# Designing a minibinder for a DUF1902 protein

The target is a DUF1902 domain-containing protein from Sphaerotilaceae.

Target sequence: MHFVYVKVPQRRHATPDLEDLHNALQLALDQAQAGGILGWGTSLPAAEAAAGAPGSFHRIDIELQAPEAGLQVLREALSRLGAPAGTELHYTQDGTAWQQSLSVQGWSAPMPGSGTHRPPDR

Starting binder: GYSEEAKKLVIEIAEKAIEKQTGKKVKISLDFIEDDEDFEEFLSNVSKFFKEGGRKSYLFPDGDPDFNPKPDYKDPELEKEFLEVVKNL

Here is the predicted structure of the unmutated complex.
């Protein structure tokens, strides 16, 4: 089981309906037997953040069965479901934290990320 | 429109909720609130946080990879404070 998370920008009117996004994303994960959504919430920028820090994001926490196949399911599903440009995918692979960003050209190459950790069980 | 004082009051409530939930004092930027629609979305998210709690609607300080909000957070006194602010917007 591998913990990953998605950050969806909330600064534009074109942000998709979050309930529809959650349901469709969970359906895609179920159909591929790739994992499931653990939870979600609002990610708020800290006042001490550097100038130009991103605005608020909607964060979706996900547990994957297999990291490589599951990440590909997420990339394809988020793109197909119309996730806005600036959507980020965060994961850890072989002990290294990575992130990727979605644009109109598709997903960026992986770049250094801040790390991931599994939220506590309910 | 909404006053800057109203925006600050809701931000302070979010900061209190995070501190009570985590034990960490945080300060949240106002810069993500650029217009009335941003503020209304923020109000909706804070409302969902108090109503649902836990994993399905919680508040994070961005950039903290170790942040783990309590999934069963309940604070009816702080929720009442939030609702009173919303009532007077």
């Amino acid at each position: 089981m591998h913990f990953v998370y998605v950050k969806v920008p909330q600064r534009r009117h074109a942000t998709p309906d979050l309930e529809d996004l959650h349901n469709a994303l969970q359906l895609a994960l179920d159909q591929a037997q790739a994992g499931g959504i653990l939870g979600w919430g609002t990610s708020l920028p800290a006042a001490e953040a550097a100038a130009g820090a991103p605005g608020s994001f909607h964060r979706i926490d996900i547990e994957l069965q297999a990291p490589e196949a599951g990440l590909q399911v997420l990339r394809e599903a988020l793109s197909r479901l119309g996730a806005p440009a600036g959507t980020e995918l965060h994961y850890t692979q072989d002990g290294t934290a990575w992130q990727q960003s979605l644009s109109v050209q598709g997903w960026s190459a992986p770049m250094p990320g801040s790390g991931t950790h599994r939220p506590p069980d309910r | 429109g909404y006053s800057e004082e109203a925006k600050k009051l809701v931000i302070e409530i979010a900061e209190k909720a995070i501190e009570k939930q985590t034990g960490k004092k945080v300060k949240i930027s106002l810069d993500f609130i650029e217009d009335d629609e941003d503020f209304e979305e923020f109000l909706s998210n804070v409302s969902k946080f108090f109503k649902e709690g836990g994993r399905k609607s919680y508040l994070f300080p961005d950039g903290d990879p170790d942040f783990n909000p309590k999934p069963d957070y309940k604070d009816p006194e702080l929720e009442k404070e939030f609702l009173e602010v919303v009532k007077n917007l």

Every structure and binding outcome here is a computed prediction, and none has been measured.

## Trial 1: Glu37→Arg/Asp64→His

Binder Glu37 lies in the second helix and Asp64 in a loop. Neither has a known contact, because the starting binder cannot be placed reliably on the target. How does replacing both acids affect predicted binding?

Negatively, most likely. The variant also lacks a reliable placement, so contacts cannot explain the drop. The starting binder remains the working design, on which the next mutation is made.

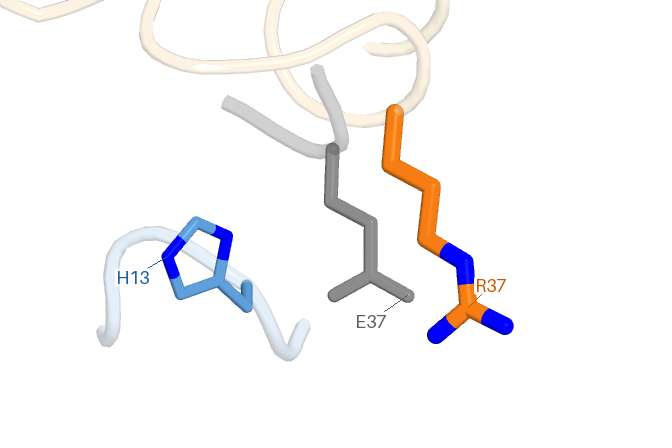
Glu37→Arg near target His13, with the old side chain in gray, the new one in orange and target residues in blue. Each close-up shows one of several predicted models, with close polar atoms joined by dashes; only those that persist from model to model count as bonds in the text.

## Trial 2: Pro61→Leu

Pro61 sits in the binder's strand, with no established partner. Is leucine here one to keep, cut or shrug at?

Keep it: predicted binding improves greatly, and this becomes the working design. The binder now docks, with Leu61 against target Ala46 and neighboring Phe60 making backbone hydrogen bonds to target Thr42 and Leu44. Proline lacks a backbone NH and distorts strands, so leucine plausibly helps the strand pair up while adding a nonpolar contact.

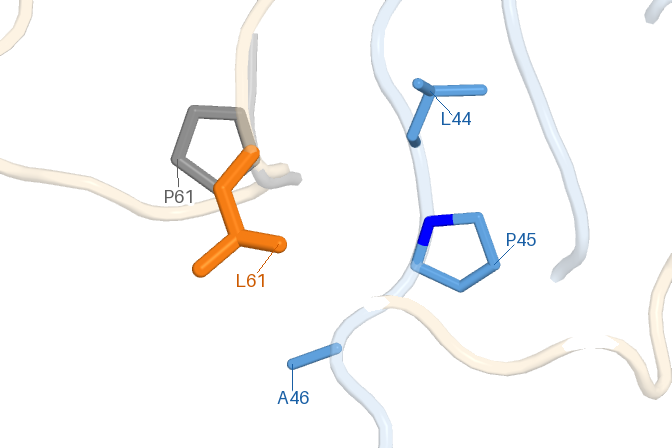
Pro61→Leu with target Leu44, Pro45 and Ala46.

## Trial 3: Ser29→Thr/Phe42→Asp

Binder loop residue Ser29 rests on target Pro45, and their backbones share a hydrogen bond. Phe42, in the binder's second helix, lies against target Leu44. Will this variant bind worse in the model?

Yes, much worse, and it no longer docks convincingly. Putting a charge into a hydrophobic contact is the likelier cause, though the two mutations are not tested apart.

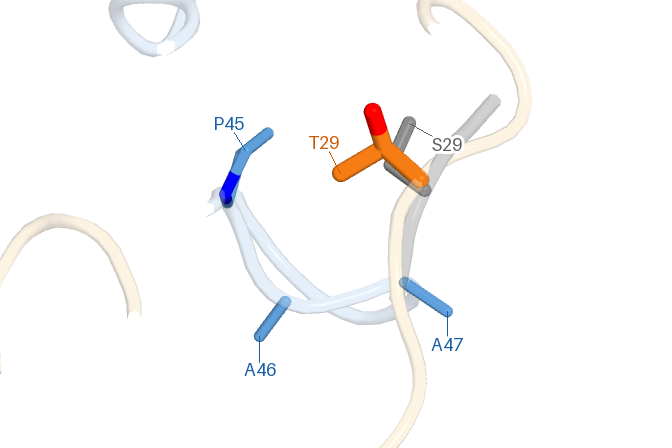
Ser29→Thr, overlaid on the earlier design's pose, with target Pro45, Ala46 and Ala47.

## Trial 4: Leu61→Asn

Leu61, on the binder's strand, contacts target Ala46. Is an asparagine variant predicted to bind more tightly than the working design?

No, predicted binding is far weaker, and the binding mode becomes uncertain. Removing proline is evidently not enough. Asparagine is close to leucine in size, but polar and less suited to strands, which suggests that the position needs a nonpolar, strand-compatible residue.

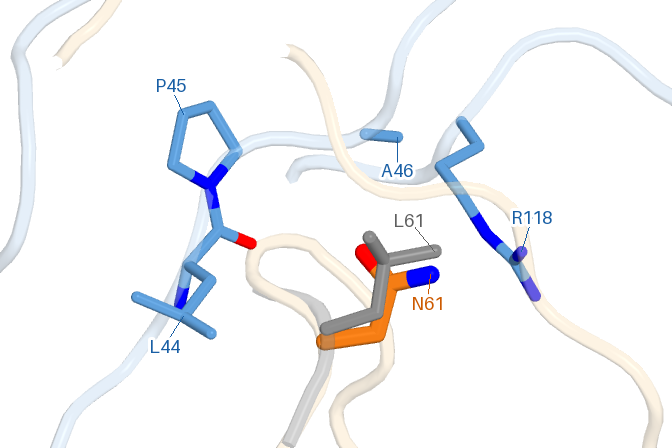
Leu61→Asn with target Leu44, Pro45, Ala46 and Arg118.

## Trial 5: Ser29→Tyr/Glu41→Gln

Binder Ser29 holds target Pro45 through packing and a backbone hydrogen bond, while Glu41 reaches from the second helix to target Gln10. Is this pair likely to hurt the interaction?

Yes, the model suggests it hurts badly, leaving no dependable placement. A bulky ring may not fit where two backbones meet so closely, but the glutamine could share the blame.

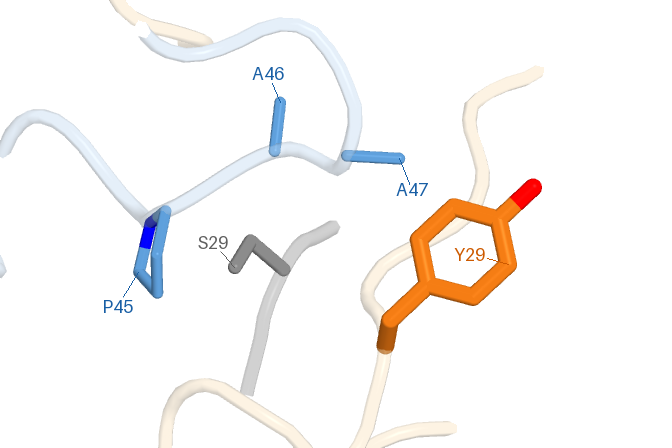
Ser29→Tyr with target Pro45, Ala46 and Ala47.

## Trial 6: Glu41→Asn

This time binder Glu41, which leans on target Gln10, changes alone. Is the prediction affinity-enhancing, affinity-reducing or neutral?

The prediction is affinity-reducing. Asn41 finds no lasting partner. Binder Leu59 also loses target Thr42, and the backbone of binder Asp64 loses its hydrogen bond to target His117. Asparagine is shorter than glutamate and a poorer helix former, and either could loosen this contact.

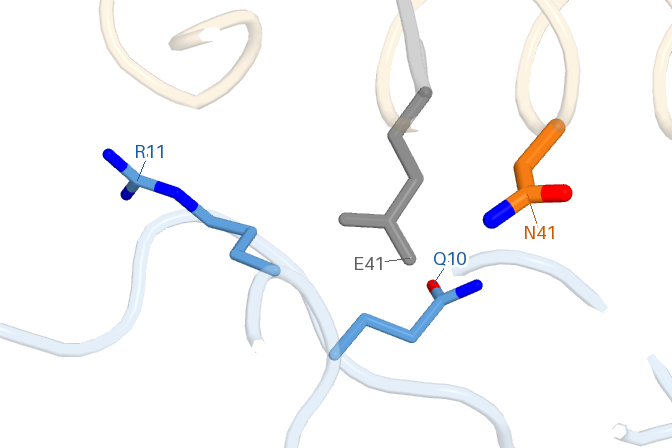
Glu41→Asn with target Gln10 and Arg11.

## Trial 7: Asp35→Pro

Asp35, in the loop before the binder's second helix, only grazes target Arg12. What impact on binding should we expect from proline?

A strongly negative one is predicted, with no credible docked arrangement. So faint a contact does not explain this. Proline may instead force the loop into a shape that misplaces nearby binder residues, such as Phe32.

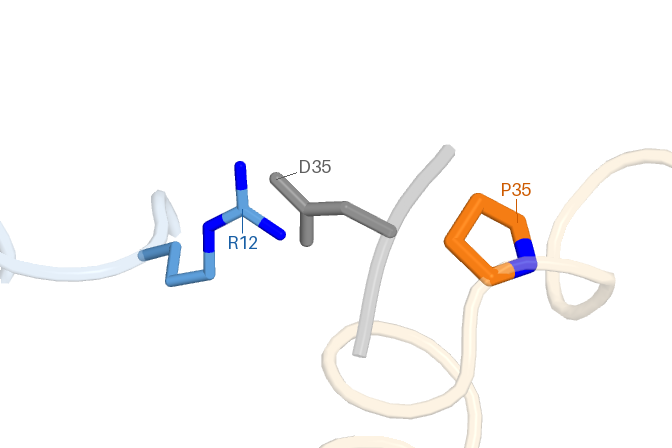
Asp35→Pro with target Arg12.

## Trial 8: Phe32→His/Phe60→Leu

Binder loop residue Phe32 nestles among target Leu44, Pro45, Gly55 and Ser56. Phe60, on the strand, pairs its backbone with target Thr42 and Leu44 and lies over Thr42, Ser43 and Arg59. What is the call: keep, cut or indifferent?

Cut, since predicted binding falls sharply and the model cannot settle on a placement. Histidine makes one ring more polar and leucine removes the other. Either could spoil the packing.

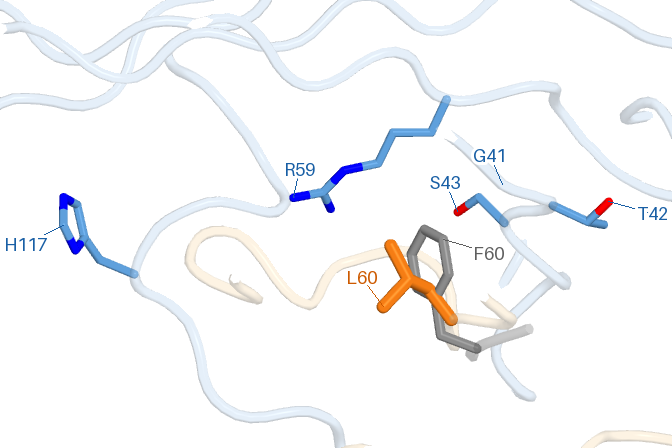
Phe60→Leu with target Gly41, Thr42, Ser43, Arg59 and His117.

## Trial 9: Leu59→Phe/Pro69→His

The binder's strand residue Leu59 touches target Thr42, and its loop residue Pro69 meets target Pro120. Is binding expected to get worse?

Yes, far worse in the prediction, and docking becomes unreliable. Phenylalanine might crowd the paired strands, or losing proline might loosen the loop. This trial cannot distinguish the two.

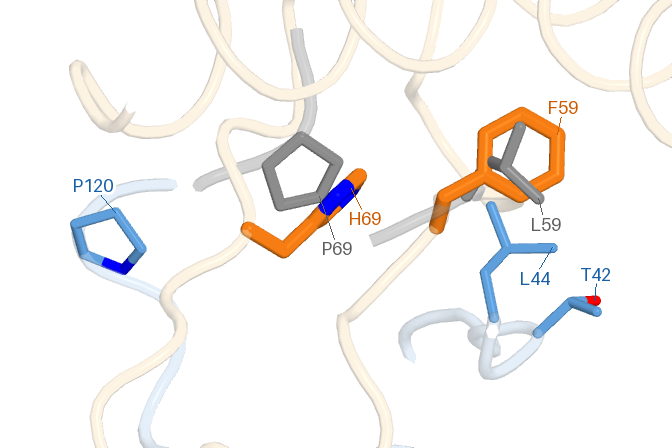
Leu59→Phe/Pro69→His with target Thr42, Leu44 and Pro120.

## Trial 10: Phe32→Thr

Here only binder Phe32 changes, within the patch formed by target Leu44, Pro45, Gly55 and Ser56. Does threonine give tighter modelled binding?

No, modelled binding is much weaker, with no well-defined complex. Threonine is probably too small and polar to cover the patch. Together with the histidine variant, this points to a need for a large hydrophobic side chain.

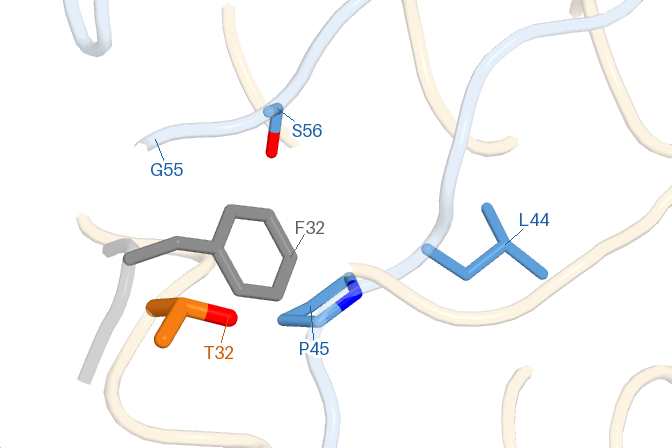
Phe32→Thr with target Leu44, Pro45, Gly55 and Ser56.

## Trial 11: Phe60→Tyr/Asn68→Asp

Binder Phe60 anchors the strand pairing and covers target Thr42, Ser43 and Arg59. In the following loop, Asn68 hydrogen-bonds to target Asp121. Are these mutations likely to harm the interaction?

No, they are predicted to help, and both enter the working design. Tyr60 preserves the backbone pairing and adds a hydrogen bond to target Asp61, while binder Tyr58 loses its own bond to that residue. Asp68 lies on target Pro119 and forms a salt bridge with Arg122.

Binder Gly63 and Asp64 also gain backbone hydrogen bonds to target Ser114 and Arg59, respectively, though binder Leu59 slips off target Thr42. The hydroxyl and the new charge each find a suitable partner, so neither can claim sole credit.

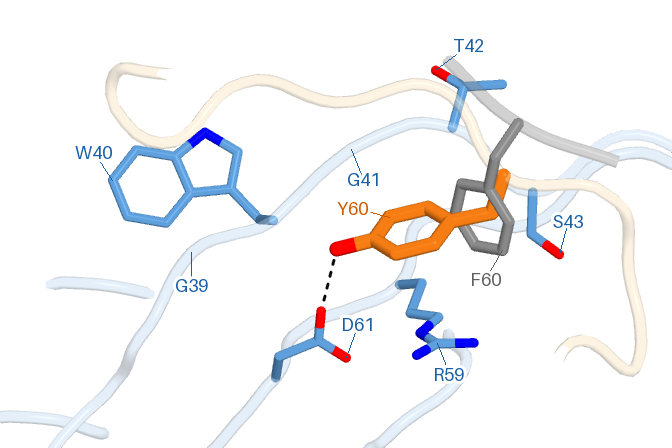
Phe60→Tyr with target Gly39, Trp40, Gly41, Thr42, Ser43, Arg59 and Asp61.

## Trial 12: Gly63→Asp

Gly63, just past the binder's strand, hydrogen-bonds through its backbone to target Ser114. Should aspartate be expected to raise affinity, lower it or leave it alone?

It is predicted to lower affinity. Asp63 merely brushes target Ser114 and Thr116. Binder Asp62 gains packing along target Ser43 to Pro45, but backbone hydrogen bonds disappear between binder Pro65 and target His117, and between binder Asp66 and target Arg59. Glycine probably permits a turn that aligns the rest of this loop.

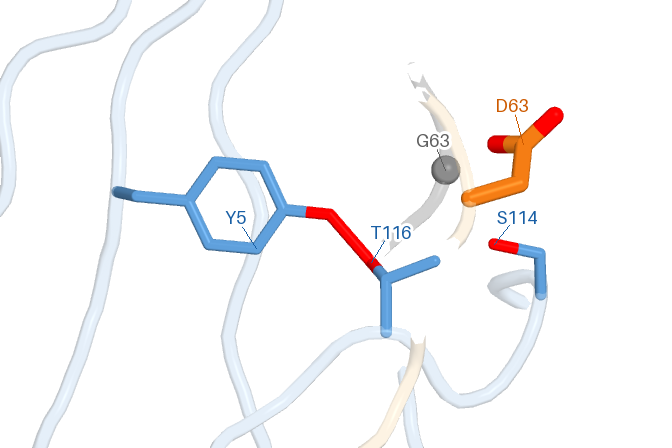
Gly63→Asp with target Tyr5, Ser114 and Thr116.

## Trial 13: Glu41→Leu

In the current working design, the binder's helical Glu41 makes only glancing contact with target Gln10 and Arg11. What effect does leucine have on predicted binding?

A negligible one, most likely, so the working design stays. Leu41 settles against target Gln10, and binder Asn45 gains a hydrogen bond to the same residue. The charge seems dispensable, and leucine may be tolerated better than asparagine because it favors a helix and keeps the packing.

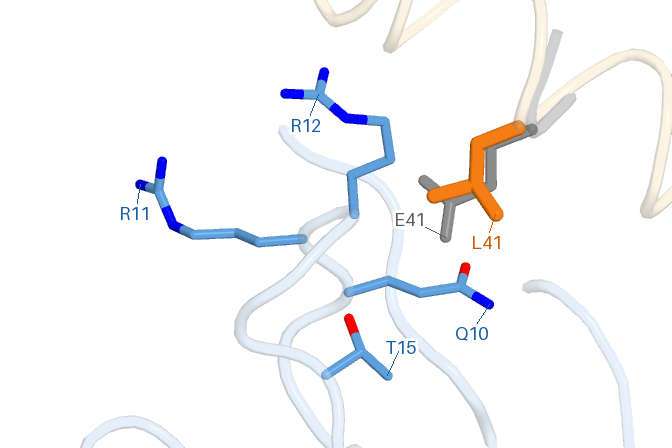
Glu41→Leu with target Gln10, Arg11, Arg12 and Thr15.

## Trial 14: Leu9→Lys/Glu41→Leu

Leu9, in the binder's first helix, has no persistent target contact, and Glu41 skims target Gln10 and Arg11. Keep the pair, cut it, or call it even?

Call it even: predicted binding is flat, and neither mutation is carried forward. Leu41 and Asn45 engage target Gln10 as in the previous trial. Lys9 stays clear of the target, which probably explains why it adds nothing.

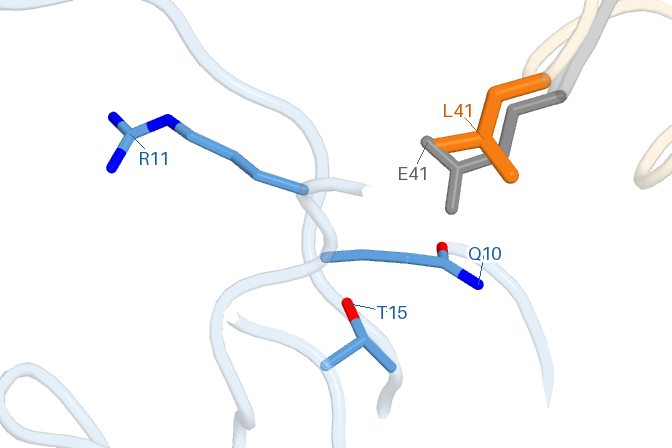
Glu41→Leu with target Gln10, Arg11 and Thr15.

## Trial 15: Leu9→Lys/Gly63→Asp

Binder Leu9 lies away from the interface, while the Gly63 backbone bonds to target Ser114. Will this combination bind worse in the model?

Yes, worse. Asp63 now forms a salt bridge with target Lys7, yet binder Pro65 and Asp66 again lose their backbone bonds to target His117 and Arg59. Lys9 still touches nothing on the target. A new charge pair apparently cannot repay the disturbance to the loop.

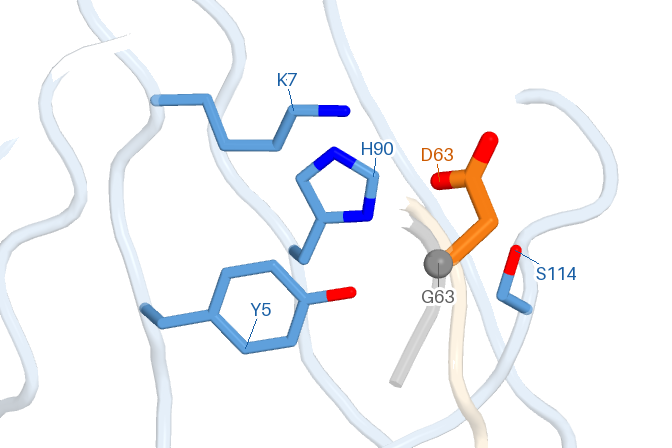
Gly63→Asp with target Tyr5, Lys7, His90 and Ser114.

## Trial 16: Val46→Ile/Gly63→Asp

Val46, in the binder's second helix, has no regular target partner, whereas Gly63 hydrogen-bonds to target Ser114. Does the predicted binding beat that of the working design?

No, it is predicted to be weaker. Ile46 stays out of contact and Asp63 rests on target Ser114. Binder Pro65 loses its hold on target His117, and binder Asp64 loses its backbone bond to target Arg59. Every Asp63 variant breaks the His117 pairing, which supports a structural role for glycine.

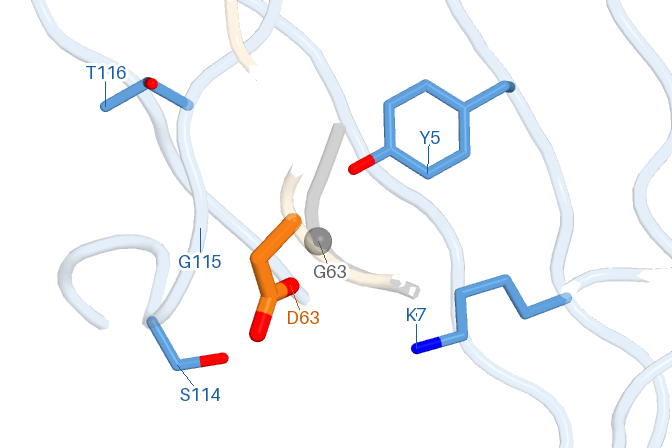
Gly63→Asp with target Tyr5, Lys7, Ser114, Gly115 and Thr116.

## Trial 17: Glu41→Leu/Lys70→Asn

Binder Glu41 lightly touches target Gln10 and Arg11. Binder loop residue Lys70 places its positive charge near that of target Arg122. Is changing both likely to hurt?

No, predicted binding improves, and both mutations join the working design. Leu41 lies against target Gln10 and Asn70 just grazes target Arg122, although binder Pro65 loses its packing on target His117. Because Glu41→Leu alone is neutral, the gain probably comes from removing the repulsion between lysine and arginine.

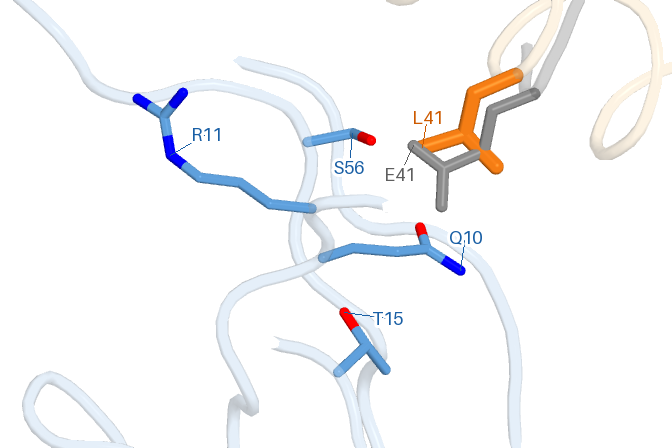
Glu41→Leu with target Gln10, Arg11, Thr15 and Ser56.

## What this target wants

The best design overall carries Glu41→Leu/Phe60→Tyr/Pro61→Leu/Asn68→Asp/Lys70→Asn. It is predicted to bind far better than the starting binder, with a confidently modelled interface.

Final binder: GYSEEAKKLVIEIAEKAIEKQTGKKVKISLDFIEDDEDFELFLSNVSKFFKEGGRKSYLYLDGDPDFDPNPDYKDPELEKEFLEVVKNL

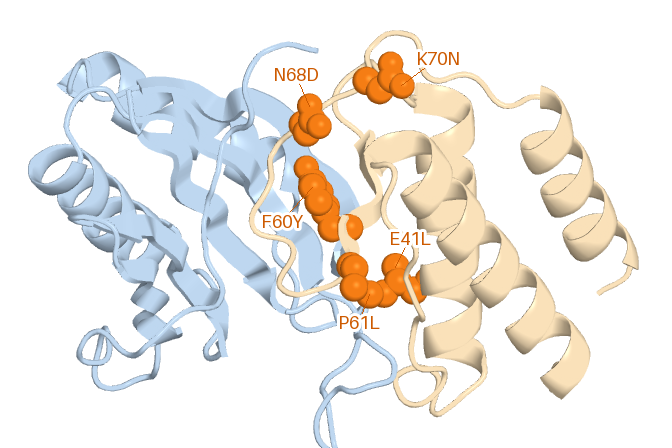
The final complex, with the target in pale blue, the binder in pale orange and side chains that differ from the start as orange spheres.

The predictions favor a binder strand that pairs with target Trp40, Thr42 and Leu44, here through the backbones of Tyr58, Tyr60 and Asp62. They favor an aromatic residue at binder position 60, where tyrosine can reach target Asp61, and leucine over proline or asparagine at 61, facing target Ala46.

Around target Leu44 and Pro45, they favor hydrophobic cover from binder Phe32 and probably Phe42, with a small serine at 29. Binder position 41 accepts glutamate or leucine beside target Gln10.

In the loop after the strand, the favored arrangement keeps Gly63, which appears to let the backbone bond with target Ser114, His117 and Arg59. Binder Phe67 covers target Phe3 and Leu38, and Asp62 pairs with target Lys7. Near target Arg122, the predictions favor an acid at binder position 68 and a neutral residue at 70.

They argue against proline at binder position 35, small or polar replacements for Phe32, a positive charge beside target Arg122, and any new side-chain contact that costs the loop its backbone hydrogen bonds.